Designing a minibinder against RuvC

The target is the bacterial crossover junction endodeoxyribonuclease RuvC.

Target sequence: MLIFGIDPGSRITGFGVIEYTGEGCKLRESGLIRLSPRLSFPKRLQKLYVDLAEKLKQSEPDQIAVEDIFCRENVKSALRIGQARGVVLLAASQTGVPVAEYSPREVKMAVVGSGRATKGQVQFMVKSILGLSEHPPTDAADALAVALCHAHKVGAARSRSK

Starting binder sequence: LSLLARIIWNLRQLLRVFLAIRRIRKRRERREYIEEYEEYIREYEEDLEELEEEARRSGRPSRRRRRYIAQARFLLPVFKFLLRILRAA

Structure prediction before any mutation:
Amino acid sequence: MLIFGIDPGSRITGFGVIEYTGEGCKLRESGLIRLSPRLSFPKRLQKLYVDLAEKLKQSEPDQIAVEDIFCRENVKSALRIGQARGVVLLAASQTGVPVAEYSPREVKMAVVGSGRATKGQVQFMVKSILGLSEHPPTDAADALAVALCHAHKVGAARSRSK
Amino acid sequence: LSLLARIIWNLRQLLRVFLAIRRIRKRRERREYIEEYEEYIREYEEDLEELEEEARRSGRPSRRRRRYIAQARFLLPVFKFLLRILRAA
Repeated sequence: MLIFGIDPGSRITGFGVIEYTGEGCKLRESGLIRLSPRLSFPKRLQKLYVDLAEKLKQSEPDQIAVEDIFCRENVKSALRIGQARGVVLLAASQTGVPVAEYSPREVKMAVVGSGRATKGQVQFMVKSILGLSEHPPTDAADALAVALCHAHKVGAARSRSK
Repeated sequence: LSLLARIIWNLRQLLRVFLAIRRIRKRRERREYIEEYEEYIREYEEDLEELEEEARRSGRPSRRRRRYIAQARFLLPVFKFLLRILRAA
């Protein structure tokens, strides 16, 4: 099962694709969609959509996981992240595959075992779980954490059904 | 998720941490990874201490918080035991 994880951001959106086999998780791909500050905000949203839709088409995921907004930054930053997230959800929904949303707390609980996990703890567990030799870029690691959270939820649901 | 299911999942992830560290052939690189694991455990322990203190001050923690504290109390000794094995190698 291929799971496409997404960490929406107004300037940088991270994505991560993992293969979940029921026994473990393997990295397939990860990266960043960077939006030039020279572009107007509407054009940044357009580019985000186009680039993400292309990645989703190329990856052909079975399921998509997107991090929900739970930001305590200023109102302007929160609104821009929400707008970027709306574009991410639109691109994801157009694939026709299941889309799940996870709070930052849920992601931290699933990956680290603490809803209060530090960024360093999340990065350490992403690296260790996936057997990586180096830390991914921060936003890519966050997106991989979202995908791992979804894998955890899928694994738990399958156990209950048997 | 049930408490048992969460513990089993964490133990699986802990096994992956152990195997990831054992695969590193360069001694310096392995020591650096073990140091990252030490910091991970320290932050985990500090967070548990904070949650336990908050629970004592509030008097009646939620069911979710009690479950997390129980999970962490079980897992933390396992994390520390694994660290001792990795340092001995």

All structures and effects of sequence changes described here are computed predictions, not measurements.

1. Changing binder Tyr40 to Phe, in helix 2, has a favorable predicted effect on binding. The tyrosine lies against target Val112, Gln121, Phe124 and Met125 and hydrogen bonds to the Val112 backbone. Phenylalanine gives up that bond but keeps the packing, along with its own backbone bond to Gln121. This largely nonpolar pocket may suit a ring with no hydroxyl to bury. The variant becomes the current lead.

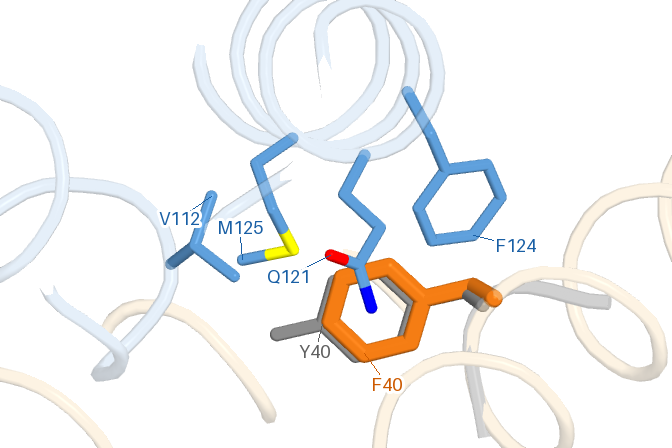
Binder Tyr40 (gray) to Phe (orange), with target Val112, Gln121, Phe124 and Met125 in blue. Here and below, any dashes link polar atoms that lie close in one sampled model; the description keeps to bonds found in a majority of the models.

2. Binder Asp47 to Ala, in helix 2, appears beneficial to predicted binding. Aspartate forms a salt bridge with target Arg116, whereas alanine has no lasting contact. Elsewhere, binder Glu54 gains a bridge to Arg116, binder Arg16 meets target Gly24, and binder Arg64 stops packing against target Arg105. With another acid able to serve Arg116, Asp47 may not repay the cost of shedding its water. The change is kept.

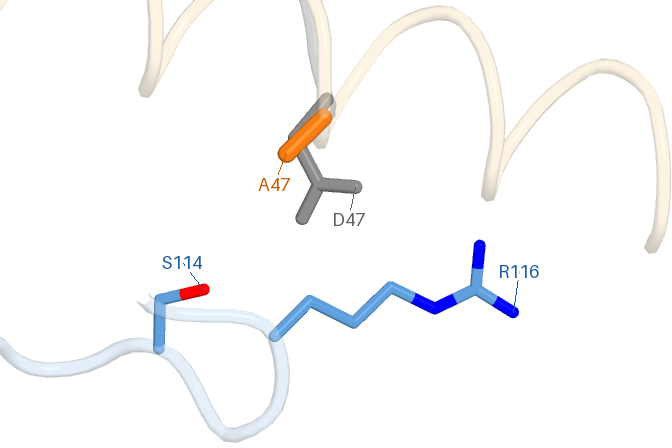
Binder Asp47 to Ala, beside target Ser114 and Arg116.

3. Combining Tyr33 to Phe, Tyr44 to Glu and Leu51 to Gln, all in binder helix 2, is predicted to impair binding severely. In the current lead, Tyr33 touches target Phe124 and Lys127 and hydrogen bonds to Ser128, Tyr44 covers target Val112 through Ser114, and Leu51 rests on target Arg116. The variant cannot be placed reliably on the target. Trading packing side chains for polar ones is a plausible cause, but no single change can be blamed. None is kept.

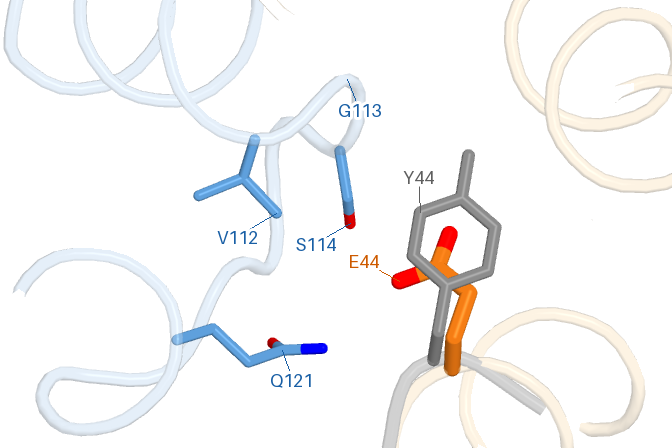
Binder Tyr44 to Glu, overlaid on the earlier design's pose, with target Val112, Gly113, Ser114 and Gln121.

4. Changing Ala20 to Phe, in binder helix 1, is expected to leave the binder holding the target much less tightly. Alanine only grazes target Ser128, while phenylalanine reaches target Gly131. Binder Tyr33 swaps its hydrogen bond to Ser128 for one to the backbone of target Leu132, and binder Arg16 loses contact with target Ile129. The large ring seems to unsettle its neighbors, so Ala20 stays.

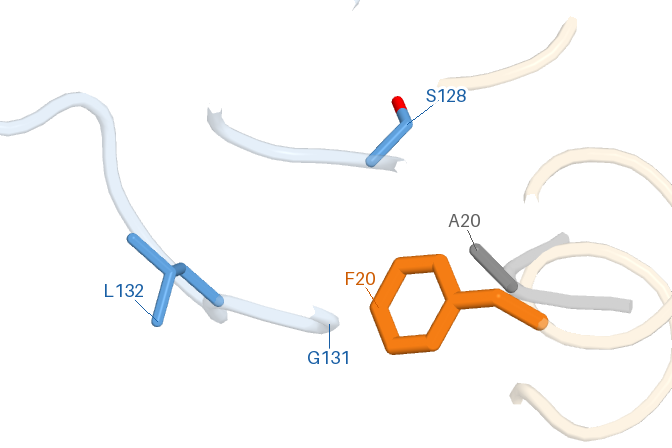
Binder Ala20 to Phe, near target Ser128, Gly131 and Leu132.

5. For Trp9 to Thr with Asn10 to Val, in binder helix 1, the predicted effect on binding is strongly unfavorable. Trp9 leans on target Ala151 and His152 and hydrogen bonds to the backbone of target Ala110, while Asn10 bonds to that of target Gly113. No dependable arrangement emerges for the variant. Threonine lacks the indole's reach and valine's side chain cannot hydrogen bond, so either could be responsible. Both are dropped.

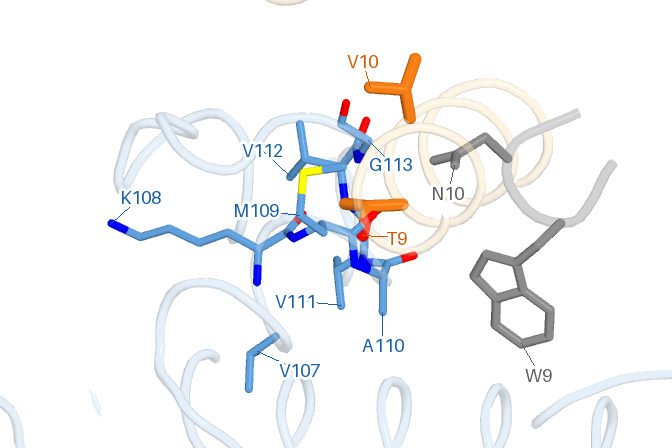
Binder Trp9 to Thr and Asn10 to Val, overlaid on the earlier design's pose, with target Val107 through Gly113.

6. The combination of binder Trp9 to His and Arg16 to Met in helix 1 with Tyr37 to Asp in helix 2 appears highly detrimental to modelled binding. Besides the Trp9 contacts, it puts at risk Arg16's hydrogen bond to the target Glu23 backbone, its packing against target Gly24 and Ile129, and Tyr37's contact with target Phe124. The resulting complex is too uncertain to show which loss matters. The current lead stands.

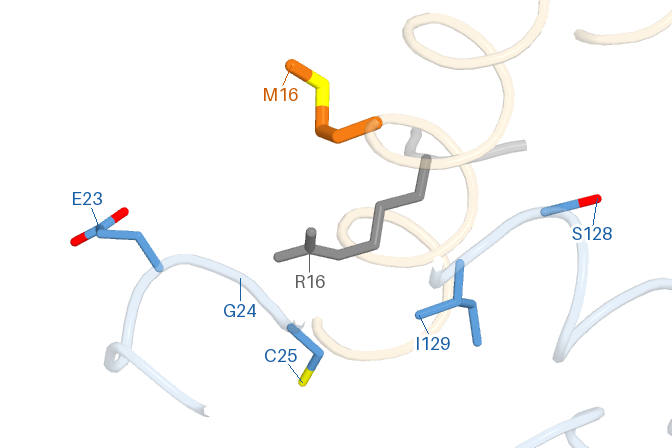
Binder Arg16 to Met, overlaid on the earlier design's pose, with target Glu23, Gly24, Cys25, Ser128 and Ile129.

7. Ala5 to Glu with Gln13 to Asn, in binder helix 1, is predicted to improve binding greatly. Where alanine has no regular partner, Glu5 forms a salt bridge with target Arg160. Asn13 retains glutamine's contact with target Ile129, adds target Met125 and hydrogen bonds to the target Ala110 backbone. Both the new charge pair and the fit of the shorter amide could contribute, and their shares cannot be separated. Both enter the current lead.

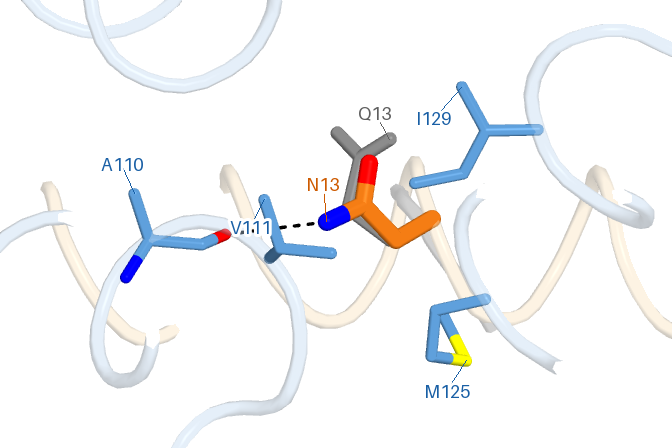
Binder Gln13 to Asn, among target Ala110, Val111, Met125 and Ile129.

8. Glu50 to Asp, in binder helix 2, is expected to leave the binder attached about as tightly. Glutamate makes a salt bridge with target Arg116, which the shorter aspartate scarcely reaches. That bridge therefore seems to add little, perhaps because binder Glu54 also pairs with the arginine. Glu50 stays.

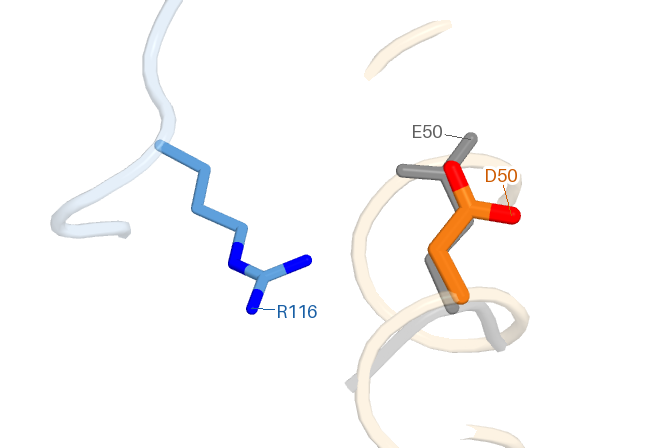
Binder Glu50 to Asp, next to target Arg116.

9. Changing Arg64 to Met, in binder helix 3, has an essentially neutral computed effect on binding. The arginine lies against target Arg105 despite their like charges, and methionine makes no persistent contact. Relief of repulsion may offset the lost packing, or neither may matter much. The change is not adopted.

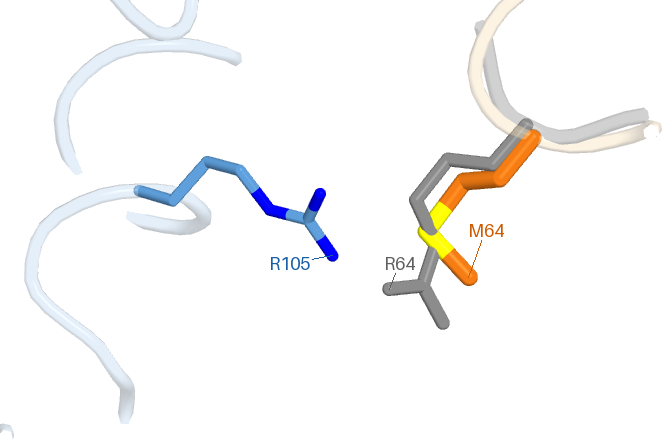
Binder Arg64 to Met, next to target Arg105.

10. Together, binder Arg6 to Asn, Tyr44 to Phe and Tyr68 to Glu, in helices 1, 2 and 3 respectively, appear beneficial to predicted binding. Arg6 only brushes target Met109, whereas Asn6 hydrogen bonds to target His152. Phe44 loses tyrosine's bond to the target Gly113 backbone but covers target Val112 as well as Gly113 and Ser114. Glu68 preserves the contact with Met109 and adds a salt bridge to target Arg105 and a hydrogen bond to the target Gly115 backbone. Binder Asn10 also gains a bond to the Met109 backbone. Better charge matching and nonpolar packing may both help, and the set is carried forward whole.

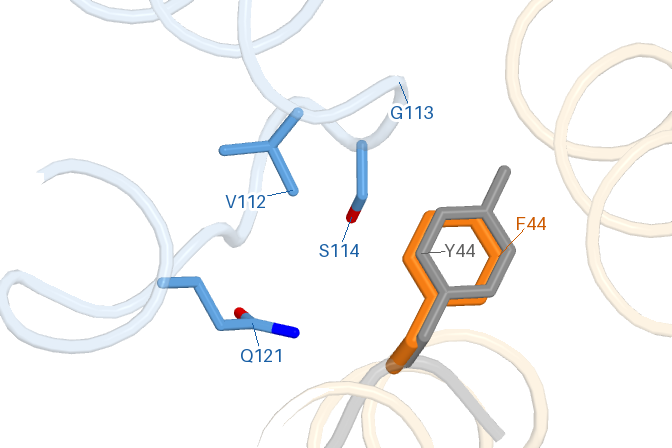
Binder Tyr44 to Phe, with target Val112, Gly113, Ser114 and Gln121.

11. Binder Arg23 to Gln in helix 1, with Tyr33 to Gln and Ala47 to Asp in helix 2, is predicted to impair binding. Position 23 loses a marginal contact with target Gly131. Gln33 hydrogen bonds to target Lys127 but lacks the ring's packing against target Phe124 and Lys127 and its bond to target Ser128. Asp47 bonds to target Ser114 and lies against target Arg116, both of which alanine hardly reaches. Losing the ring may be costly, and variant 2 already favors alanine over aspartate at 47. The variant is set aside.

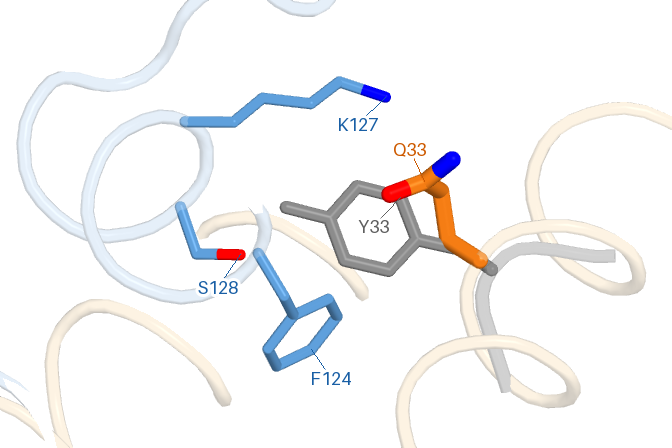
Binder Tyr33 to Gln, facing target Phe124, Lys127 and Ser128.

12. Glu43 to Lys with Glu50 to Lys, in binder helix 2, is expected to leave the binder's grip much the same. Lys43 still rests on target Thr118 and Gln121, though without glutamate's hydrogen bond to Thr118. Lys50 forfeits the salt bridge and barely meets target Arg116. Tolerance of this double reversal suggests that neither negative charge is essential. The current lead keeps its glutamates.

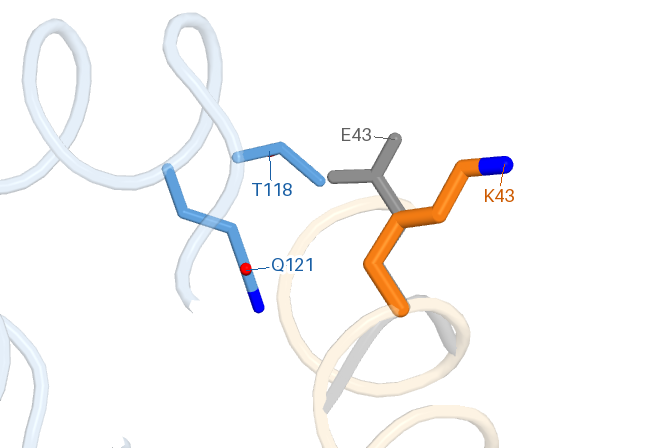
Binder Glu43 to Lys, beside target Thr118 and Gln121.

13. For binder Glu50 to Trp, the predicted effect on binding is roughly neutral. The indole lies against target Arg116 in place of the salt bridge. Binder Ala47 also comes to touch that arginine, binder Glu54 loses its bridge to it, and binder Arg65 no longer holds a like charge nearby. These shifts may cancel, or pairing with Arg116 may simply be worth little. Tryptophan is not retained.

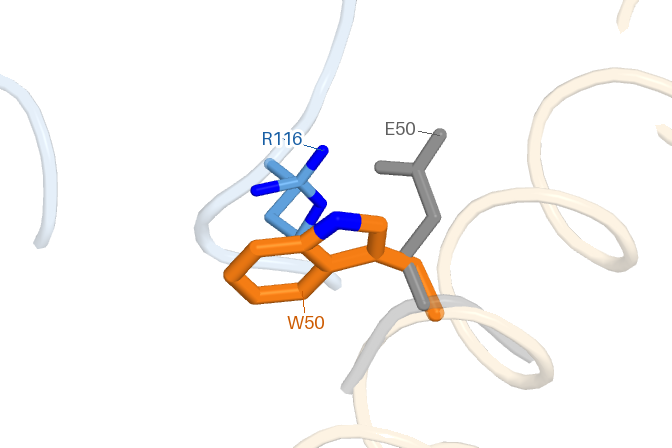
Binder Glu50 to Trp, beside target Arg116.

14. Binder Glu43 to Ile appears inconsequential for modelled binding. Isoleucine maintains the contact with target Gln121 but loses both the packing and the hydrogen bond at target Thr118. Since glutamate, lysine and isoleucine all fare similarly here, the Thr118 interaction seems dispensable. The current lead is unchanged.

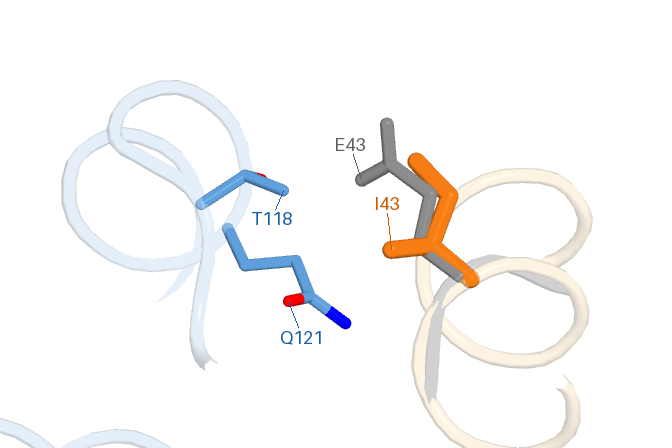
Binder Glu43 to Ile, with target Thr118 and Gln121.

15. Asn6 to His, in binder helix 1, is predicted to make little difference to binding. The hydrogen bond to target His152 disappears, and histidine finds no stable partner. The gain in variant 10 therefore probably comes from something other than that bond, whether the changes at 44 and 68 or the removal of Arg6. Asn6 stays.

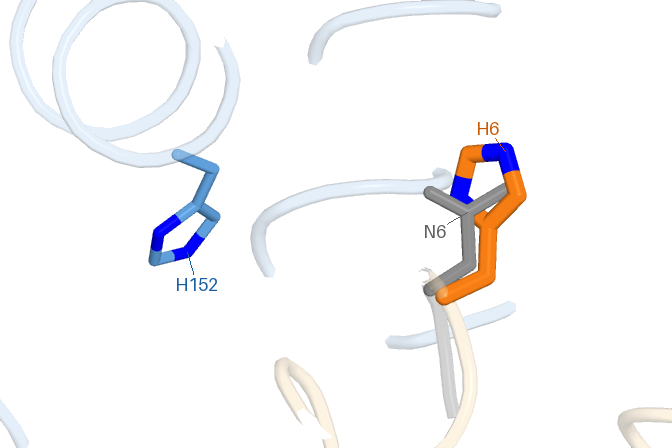
Binder Asn6 to His, near target His152.

16. Tyr37 to Trp, in binder helix 2, is expected to leave the binder holding the target less tightly. Either ring contacts target Phe124, but with tryptophan, binder Val17 shifts from Phe124 to target Ile129. Binder Arg16 loses its contact with Ile129, and binder Asn10 its bond to the target Gly113 backbone. The extra bulk seems to disturb the seating of helix 1, so Tyr37 is retained.

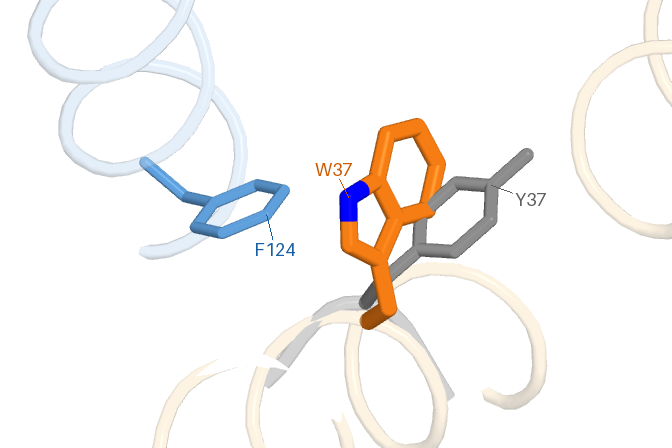
Binder Tyr37 to Trp, next to target Phe124.

17. Binder Glu36 to Asp and Tyr37 to Glu in helix 2, with Glu68 to Val in helix 3, have a strongly unfavorable predicted effect on binding. In the current lead, Glu36 touches target Phe124, pairs with target Lys127 and hydrogen bonds to target His135. Tyr37 also covers Phe124, while Glu68 engages target Arg105, Met109 and Gly115. The variant has no trustworthy placement, so its contacts cannot explain the result, although a charge beside Phe124 and the loss of the acid at 68 are reasonable suspects. All are discarded.

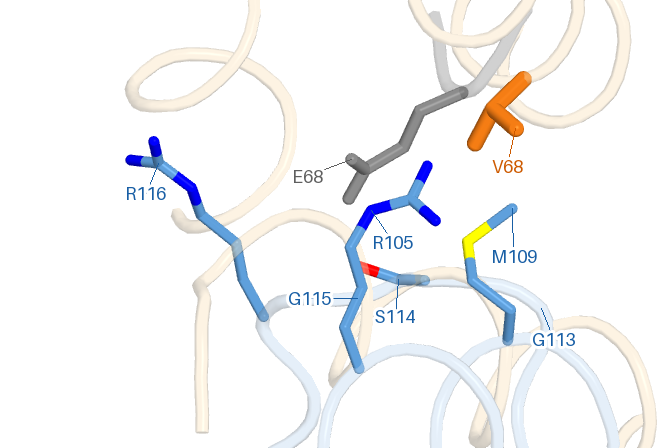
Binder Glu68 to Val, overlaid on the earlier design's pose, with target Arg105, Met109 and Gly113 through Arg116.

The best design overall is variant 10, predicted to bind far better than the starting binder and with a confidently modelled interface. It carries Ala5 to Glu, Arg6 to Asn, Gln13 to Asn, Tyr40 to Phe, Tyr44 to Phe, Asp47 to Ala and Tyr68 to Glu.

Final binder sequence: LSLLENIIWNLRNLLRVFLAIRRIRKRRERREYIEEYEEFIREFEEALEELEEEARRSGRPSRRRRREIAQARFLLPVFKFLLRILRAA

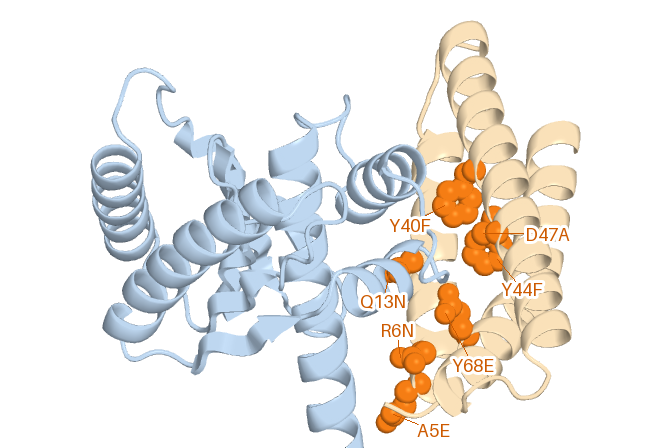
The whole final complex, with the target in pale blue, the binder in pale orange and side chains that differ from the start as orange spheres.

The predictions favor a binder that covers target Val112, Phe124 and Met125 with well-fitted nonpolar and aromatic side chains: valine at 17, tyrosine at 33 and 37, and phenylalanine at 40 and 44. Around this core, they favor hydrogen bonds to the target backbone from Met109 to Gly113, supplied by binder Trp9, Asn10 and Asn13. They also favor acids at binder positions 5, 36 and 68, facing target Arg160, Lys127 and Arg105 respectively. Of these preferences, only those at 40 and 37 are tested by single changes; the rest come from grouped changes or contacts alone.

Binder positions 6, 43, 50 and 64 tolerate substitution, and extra salt bridges to target Arg116 appear to offer little. The predictions prefer alanine to phenylalanine at binder position 20 and to aspartate at 47. They argue against enlarging Tyr37, and against combinations that replace the binder's aromatic rings at 9, 33, 37 or 44 with smaller polar or charged side chains.